Substitutions in a minibinder against a bacterial STAS domain-containing protein

The target is a bacterial STAS domain-containing protein.

Target sequence: MATNTVDFGNLTIEIQQSANEVVYRFCGEVDEHFRQREVPRIAKPNITFILEDVATFNSCGIREWIYLVREIGDLGSLRFTRCSVAMIDQINMVPDSLGKGVVESFFAPYYCGCGGEVNRLISVADSLSHLVSKHAPEFKCENCGNTLEFDALEESYFLFTEAVMPKAS

Starting binder sequence: NSIYLDPDDPENMMKYFREKAEEILEIIEELLDDVLEAQKKGSSEADDYKRLLIRHLDLMKQFNDYAEDFKKRILKKIN

Co-folded model of the target and the binder:
Amino acid sequence: MATNTVDFGNLTIEIQQSANEVVYRFCGEVDEHFRQREVPRIAKPNITFILEDVATFNSCGIREWIYLVREIGDLGSLRFTRCSVAMIDQINMVPDSLGKGVVESFFAPYYCGCGGEVNRLISVADSLSHLVSKHAPEFKCENCGNTLEFDALEESYFLFTEAVMPKAS
Amino acid sequence: NSIYLDPDDPENMMKYFREKAEEILEIIEELLDDVLEAQKKGSSEADDYKRLLIRHLDLMKQFNDYAEDFKKRILKKIN
């Protein structure tokens, strides 16, 4: 198993390879320091992006991001996993940010009166019926047991599901 | 719909900006009305609507950054 790290100052990418898989783990800001041409193109049947630590995008960064996603999407089956709220917002704003990739899992913002904002991880496969109908899955607060309130607009936040599931959608 | 963001296709880019701006502004307008109504009633829902409003104002700021980039690219293309 080979591990490589690419550092762009405000963004780091950790790359781990195995026989049939490559995993790119992104952490930080996708901005003007990001240079997609310096990211190794590794062809594997399964390509995973881990995106929970992606904090922000700007116009310079997103242009480089789109090129990266297009090229990697041609190298294997690209899965976006554990997408941060910022990553989902970006996909909803500019669908090309996903390219040929498929969102497997993502965080969604919720709120509890007892503790404030909390993000919960949603698996697309496990919540398909909710996502098709643009309803946020229900979760309980781990502190007080009350049902968490979805802290975004359902029609807005789940817009990306239209791009990801064209057959059922 | 998926909108392809291609600076070499200005007609598609103009469609994207028009439609996205209308979408975001409509949401912001509705949320502002919701905040004001909830405040008038003294409802605790006012805080929920405020968080949603701030969130969409931040999305509008991000949209503006992308519009500035489009402007730069179009100006380079026609000059």

All structures and binding effects described here come from computation, and none has been measured.

The first round combines I3V and R55E, and the pair is predicted to be very damaging. Binder Ile3, in a loop, only grazes target Pro95 and Asp96, while Arg55, in the binder's second helix, forms a salt bridge with target Asp89 and rests against Ala152. The variant cannot be placed reliably on the target. A glutamate facing Asp89 would turn attraction into repulsion, a plausible cause, but neither substitution is tested alone.

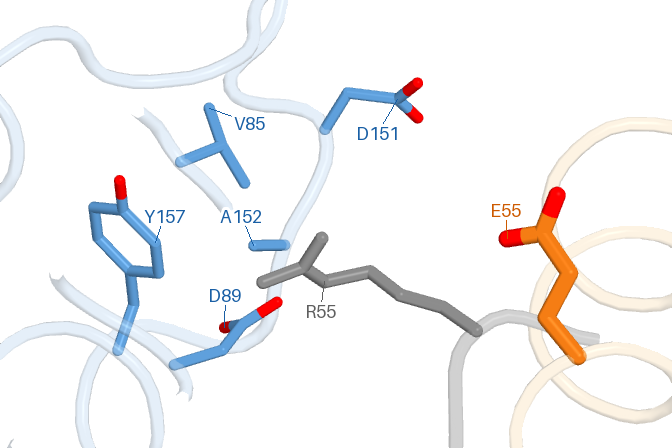
R55E laid onto the earlier pose near target Asp89 and Ala152, with the old side chain gray, the new one orange and target residues blue. Only one of the repeated predictions is pictured each time, with dashes for its possible hydrogen bonds; only those that persist from model to model count as bonds in the text.

With R51A, predicted binding is sharply reduced. Arg51, on the binder's second helix, lies against target Tyr111 and pairs with Asp151. Alanine has neither the reach nor the charge for these contacts, which probably explains why no dependable binding arrangement emerges.

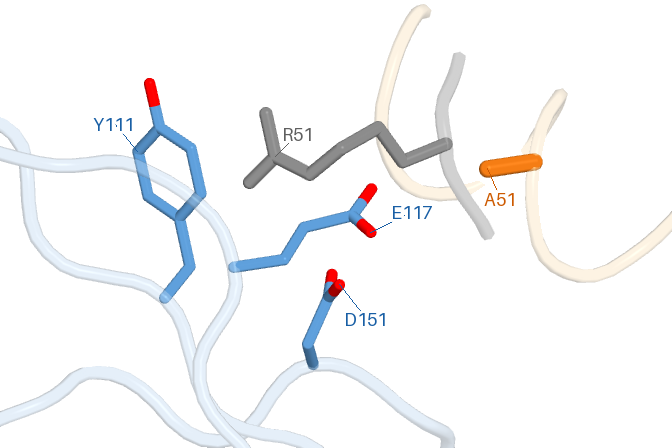
R51A with target Tyr111, Glu117 and Asp151.

Next comes K20M, which is predicted to be harmful. Lys20, in the binder's first helix, donates a hydrogen bond to the backbone of target Asn92. Methionine cannot do this and leans on target Met93 instead, while binder Phe63 loses its own contact with Met93. A new contact between binder Leu31 and target Leu153 apparently does not compensate.

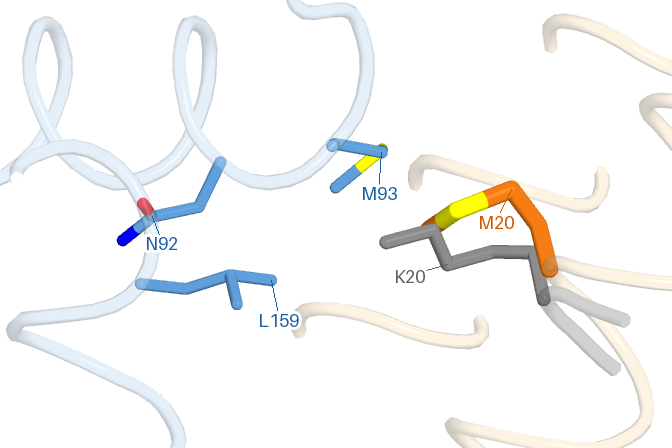
K20M with target Asn92 and Met93.

R73E is predicted to be damaging. Arg73, in the binder's second helix, sits against target Arg63 despite their like charges, so a charge reversal looks attractive on paper. The shorter glutamate, however, hardly reaches Arg63 and forms no salt bridge. The lost contact may matter more than the relieved repulsion.

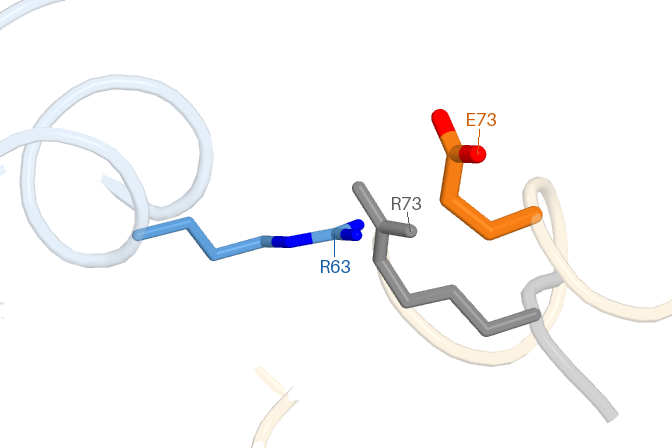
R73E with target Arg63.

Making R51W and Q62V together greatly reduces predicted binding, and the model finds no convincing complex. Tryptophan cannot replace the salt bridge from binder Arg51 to target Asp151. Valine, further along the same helix, cannot reproduce Gln62's hydrogen bond to target Gln90. Given the alanine result, losing Arg51 could be enough, so the effect of Q62V remains unknown.

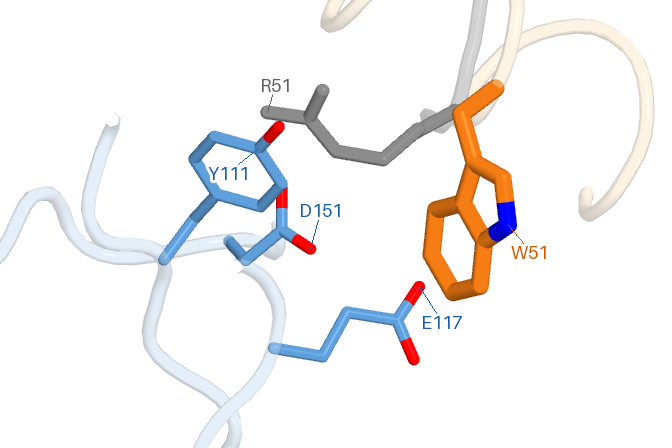
R51W laid onto the earlier pose near target Tyr111 and Asp151.

H56M is predicted to be severely harmful. His56, in the binder's second helix, rests on target Leu153, and with methionine the binder's placement becomes uncertain. A flexible hydrophobic chain might seem a good partner for leucine, but the site may need a flat ring or a polar group.

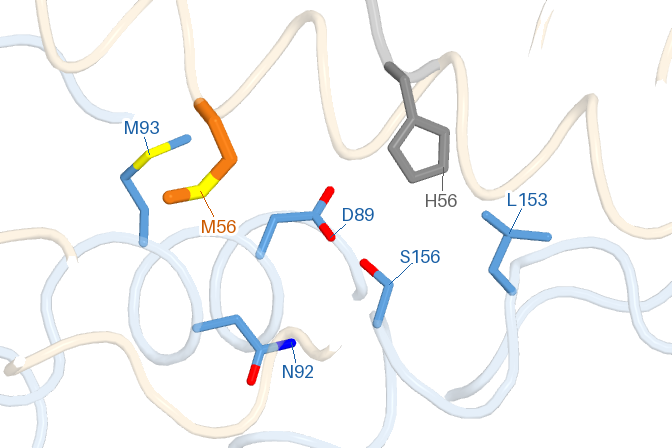
H56M laid onto the earlier pose near target Leu153 and Ser156.

For Y66A, predicted binding is reduced. Tyr66, on the binder's second helix, touches target Asn58, Ser59, Ile62, Met93 and Val94 and hydrogen bonds to Gln90. Alanine keeps only Ser59. The binder's opening loop gains contacts with target Arg63 and Tyr67 while losing others, but removing the ring probably leaves too much surface uncovered.

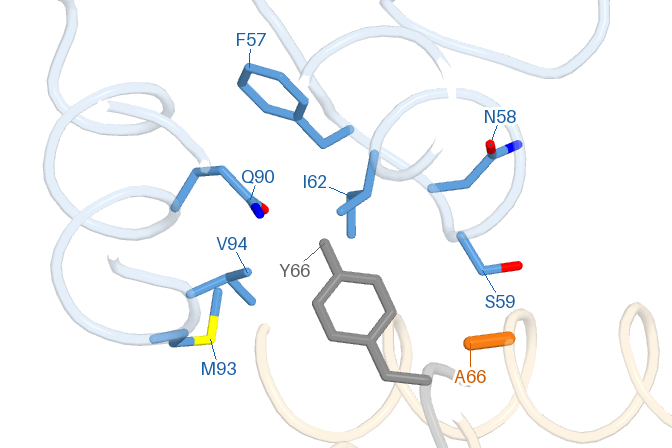
Y66A with target Asn58, Ser59, Ile62, Gln90, Met93 and Val94.

The following round pairs E23Y with D69Y and is predicted to be highly damaging. Glu23, in the binder's first helix, just brushes target Leu159. Asp69, in the second, contacts target Ser59 and forms a salt bridge with Arg63. No trustworthy placement is found for the variant. Replacing a small, paired acid with a bulky ring is the likelier problem, though the two effects cannot be separated.

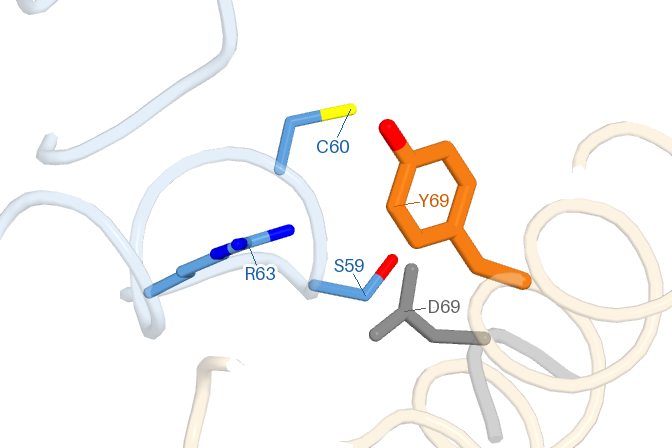
D69Y with target Ser59, Cys60 and Arg63.

D48K and F70Y, both in the binder's second helix, are together predicted to be helpful. Asp48 places a negative charge near target Glu149. Lysine instead forms a salt bridge with Glu149 and a hydrogen bond to the backbone of Phe150. Binder position 70 makes no lasting target contact with either ring at this stage. The charge reversal is thus the more natural explanation, although it is not isolated. Both substitutions carry forward into the current lead.

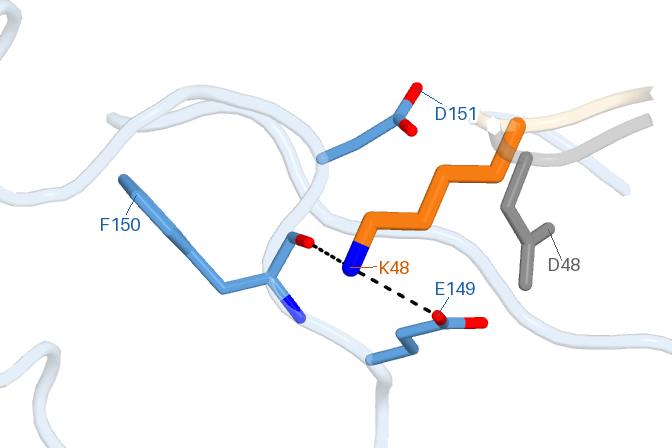
D48K with target Glu149, Phe150 and Asp151.

K20R is predicted to be harmful relative to the current lead. Arginine retains the hydrogen bond that binder Lys20 makes to the backbone of target Asn92, and binder Asp69 regains its salt bridge with target Arg63. These contacts do not explain the decline, but they show that this hydrogen bond is not all that matters at position 20.

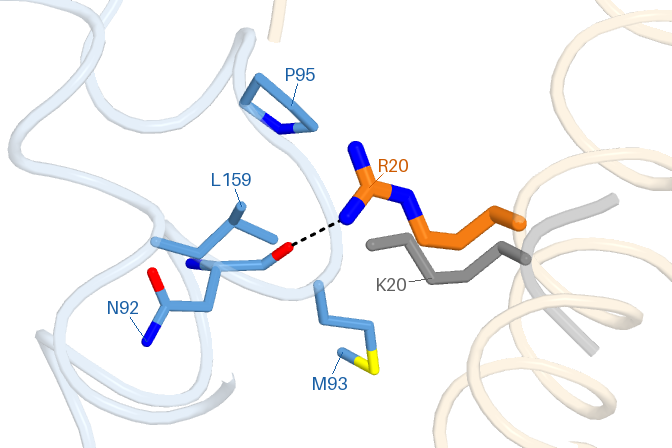
K20R with target Asn92, Met93 and Pro95.

With L5I and L52I, predicted binding is essentially unchanged. At position 5 in the binder's loop, isoleucine keeps the contact with target Asp96, adds Ile66 and hydrogen bonds through its backbone to Arg70. At position 52 in the second helix, it keeps target Ala152 and Leu153 and adds Asp151. Binder Tyr16 and Lys20 lose their hydrogen bonds to the target backbone, so gains and losses may cancel. Neither substitution is kept.

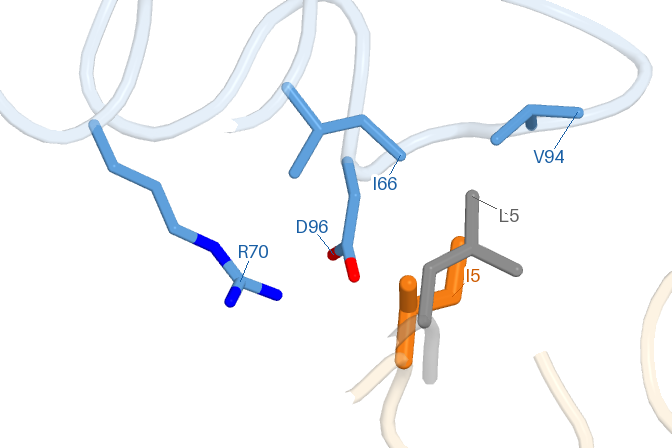
L5I, with the old binder laid onto the new pose, near target Ile66, Arg70 and Asp96.

Y66H is predicted to be advantageous. In the current lead, binder Tyr66 touches target Ile62 and Val94, whereas histidine touches Asn58, Ile62 and Met93. The binder shifts, bringing its Pro7 against target Arg63 and Ile66 and its Asp8 into a salt bridge with Arg63, while Lys20 lets go of target Asn92. A smaller ring may allow a better seating while still covering surface that alanine leaves bare. His66 joins the current lead.

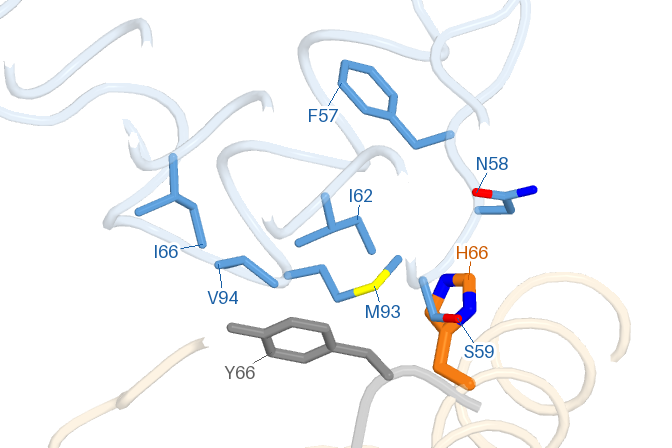
Y66H with target Asn58, Ile62, Met93 and Val94.

H56Y improves predicted binding by a large margin. Like histidine, the binder's new tyrosine lies against target Leu153, but it also hydrogen bonds to that residue's backbone. Elsewhere, binder Tyr16 gains contact with target Val94 as Phe17 loses Met93 and Val94. Alongside the methionine result, this suggests that position 56 wants a ring with a polar tip, and that tyrosine's longer reach suits it best. The current lead now includes Tyr56.

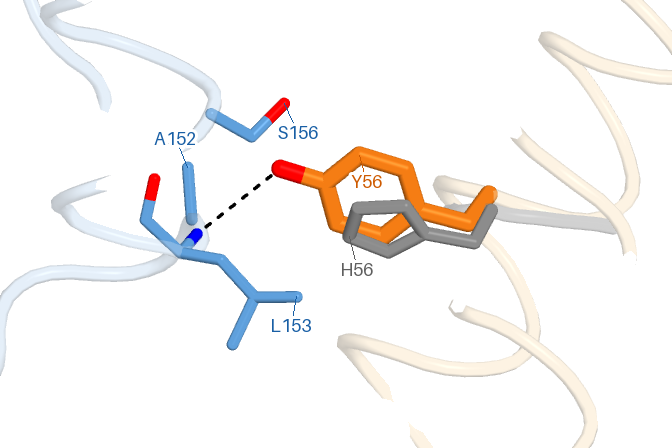
H56Y with target Ala152, Leu153 and Ser156.

The combination of Y16F and K20Q, in the binder's first helix, is predicted to be very harmful. Phenylalanine keeps Tyr16's contact with target Val94 but lacks the hydroxyl that bonds to the backbone of Met93. Gln20 makes a hydrogen bond to that backbone, replacing Lys20's packing against Met93. Binder Ile24 and Phe63 also lose their respective contacts with target Met93 and Val94, so the grip on this hydrophobic patch appears to loosen.

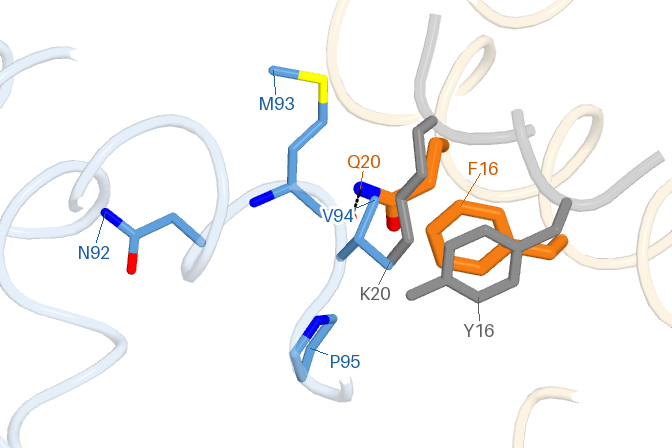
Y16F and K20Q with target Asn92, Met93, Val94 and Pro95.

K20Q alone reduces predicted binding, though less severely. The binder's glutamine makes no persistent target contact, and Ile24 again leaves target Met93. The milder loss suggests that removing Tyr16's hydroxyl contributes to the previous result. Since methionine and arginine also fare worse, lysine's particular mix of length, slimness and charge may be what fits here.

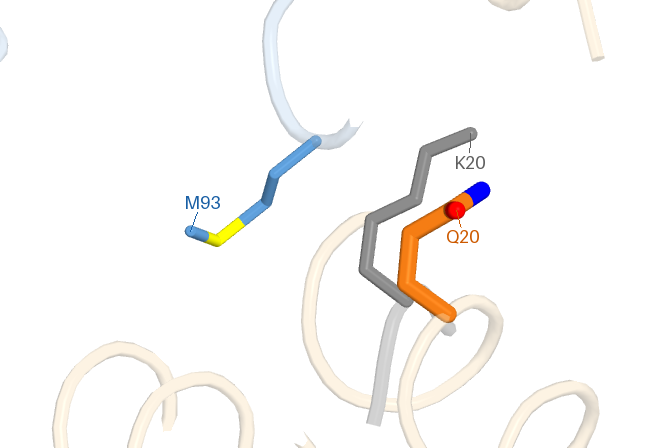
K20Q with target Met93.

Y49L is predicted to be damaging. Neither side chain at this position in the binder's second helix stays in touch with the target. Other contacts shuffle, with binder Leu52 losing target Asp151 and Tyr56 gaining a hydrogen bond to Ser156, but they offer no clear explanation. An indirect effect on the binder's shape is possible.

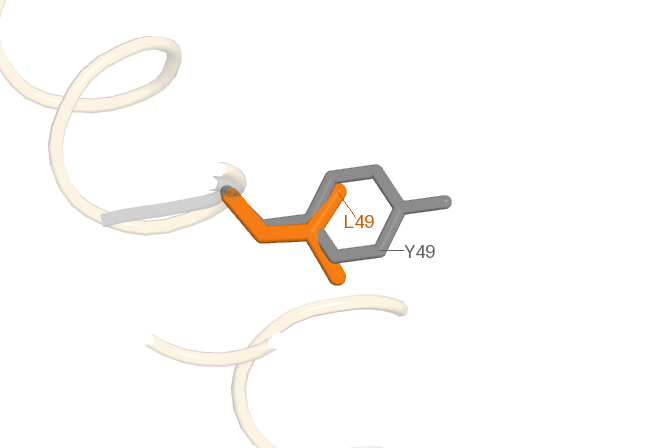
Y49L, with no target residue near enough to be drawn.

I24L is predicted to be harmless. Both isoleucine and leucine in the binder's first helix nestle against target Met93, suggesting that hydrophobic bulk matters more here than branching. The current lead keeps Ile24.

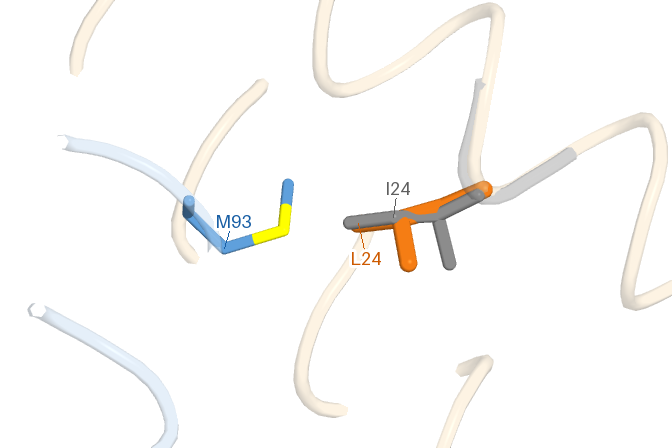
I24L with target Met93.

D8R is predicted to be tolerated, with no real gain or loss. Asp8, in the binder's loop, forms a salt bridge with target Arg63 and a hydrogen bond to Tyr67, whereas arginine merely skims Tyr67. Those polar contacts may contribute little, perhaps because water competes for them. The substitution is not adopted.

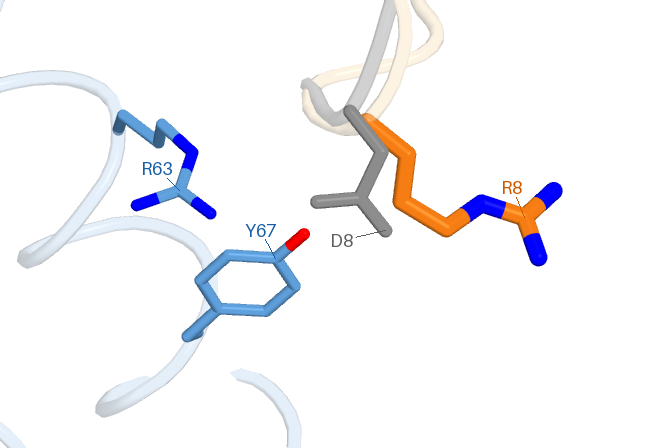
D8R with target Arg63 and Tyr67.

The best design overall carries D48K, H56Y, Y66H and F70Y. Its predicted binding is greatly improved over the start, and its interface is modelled with confidence.

Final binder sequence: NSIYLDPDDPENMMKYFREKAEEILEIIEELLDDVLEAQKKGSSEADKYKRLLIRYLDLMKQFNDHAEDYKKRILKKIN

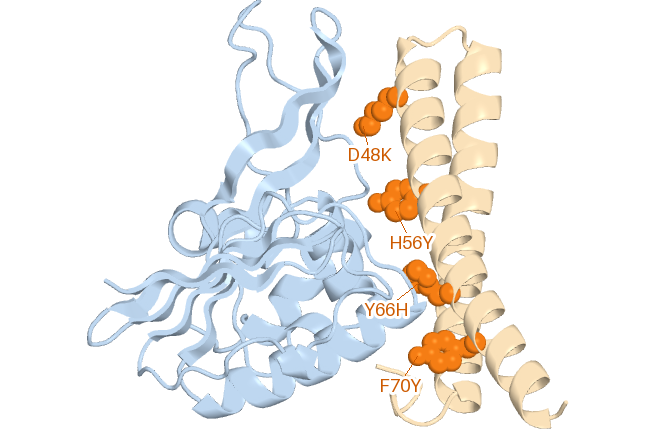
The final complex, with the target pale blue, the binder pale orange and side chains that differ from the start shown as orange spheres.

The predictions favor a binder that presents positive charge to the target's acidic residues. In the final design, binder Lys48 lies against target Glu149, Arg51 pairs with Glu149 and Asp151 while touching Tyr111, and Arg55 pairs with Asp89. Arg51 has the most direct support, since the others change only in pairs. Nearby, binder position 56 favors tyrosine, which both covers target Leu153 and bonds to its backbone.

Around target Met93 and Val94, the predictions favor binder Tyr16 with its hydroxyl, lysine at 20 and isoleucine or leucine at 24, with Phe63 completing the patch. Toward target Asn58, Ser59 and Ile62, they favor a compact histidine ring at binder position 66, with Asp69 and Arg73 retained to hydrogen bond to Ser59. Binder positions 5, 8 and 52 appear more forgiving.

The changes to avoid, by these predictions, are removing the binder's Arg51, putting methionine at 56 or alanine at 66, replacing Lys20, reversing the charge at 73, and swapping Tyr49 for leucine even though it lies off the interface. An acid at 55 and a bulky ring at 69 are also suspect, on the weaker evidence of paired substitutions.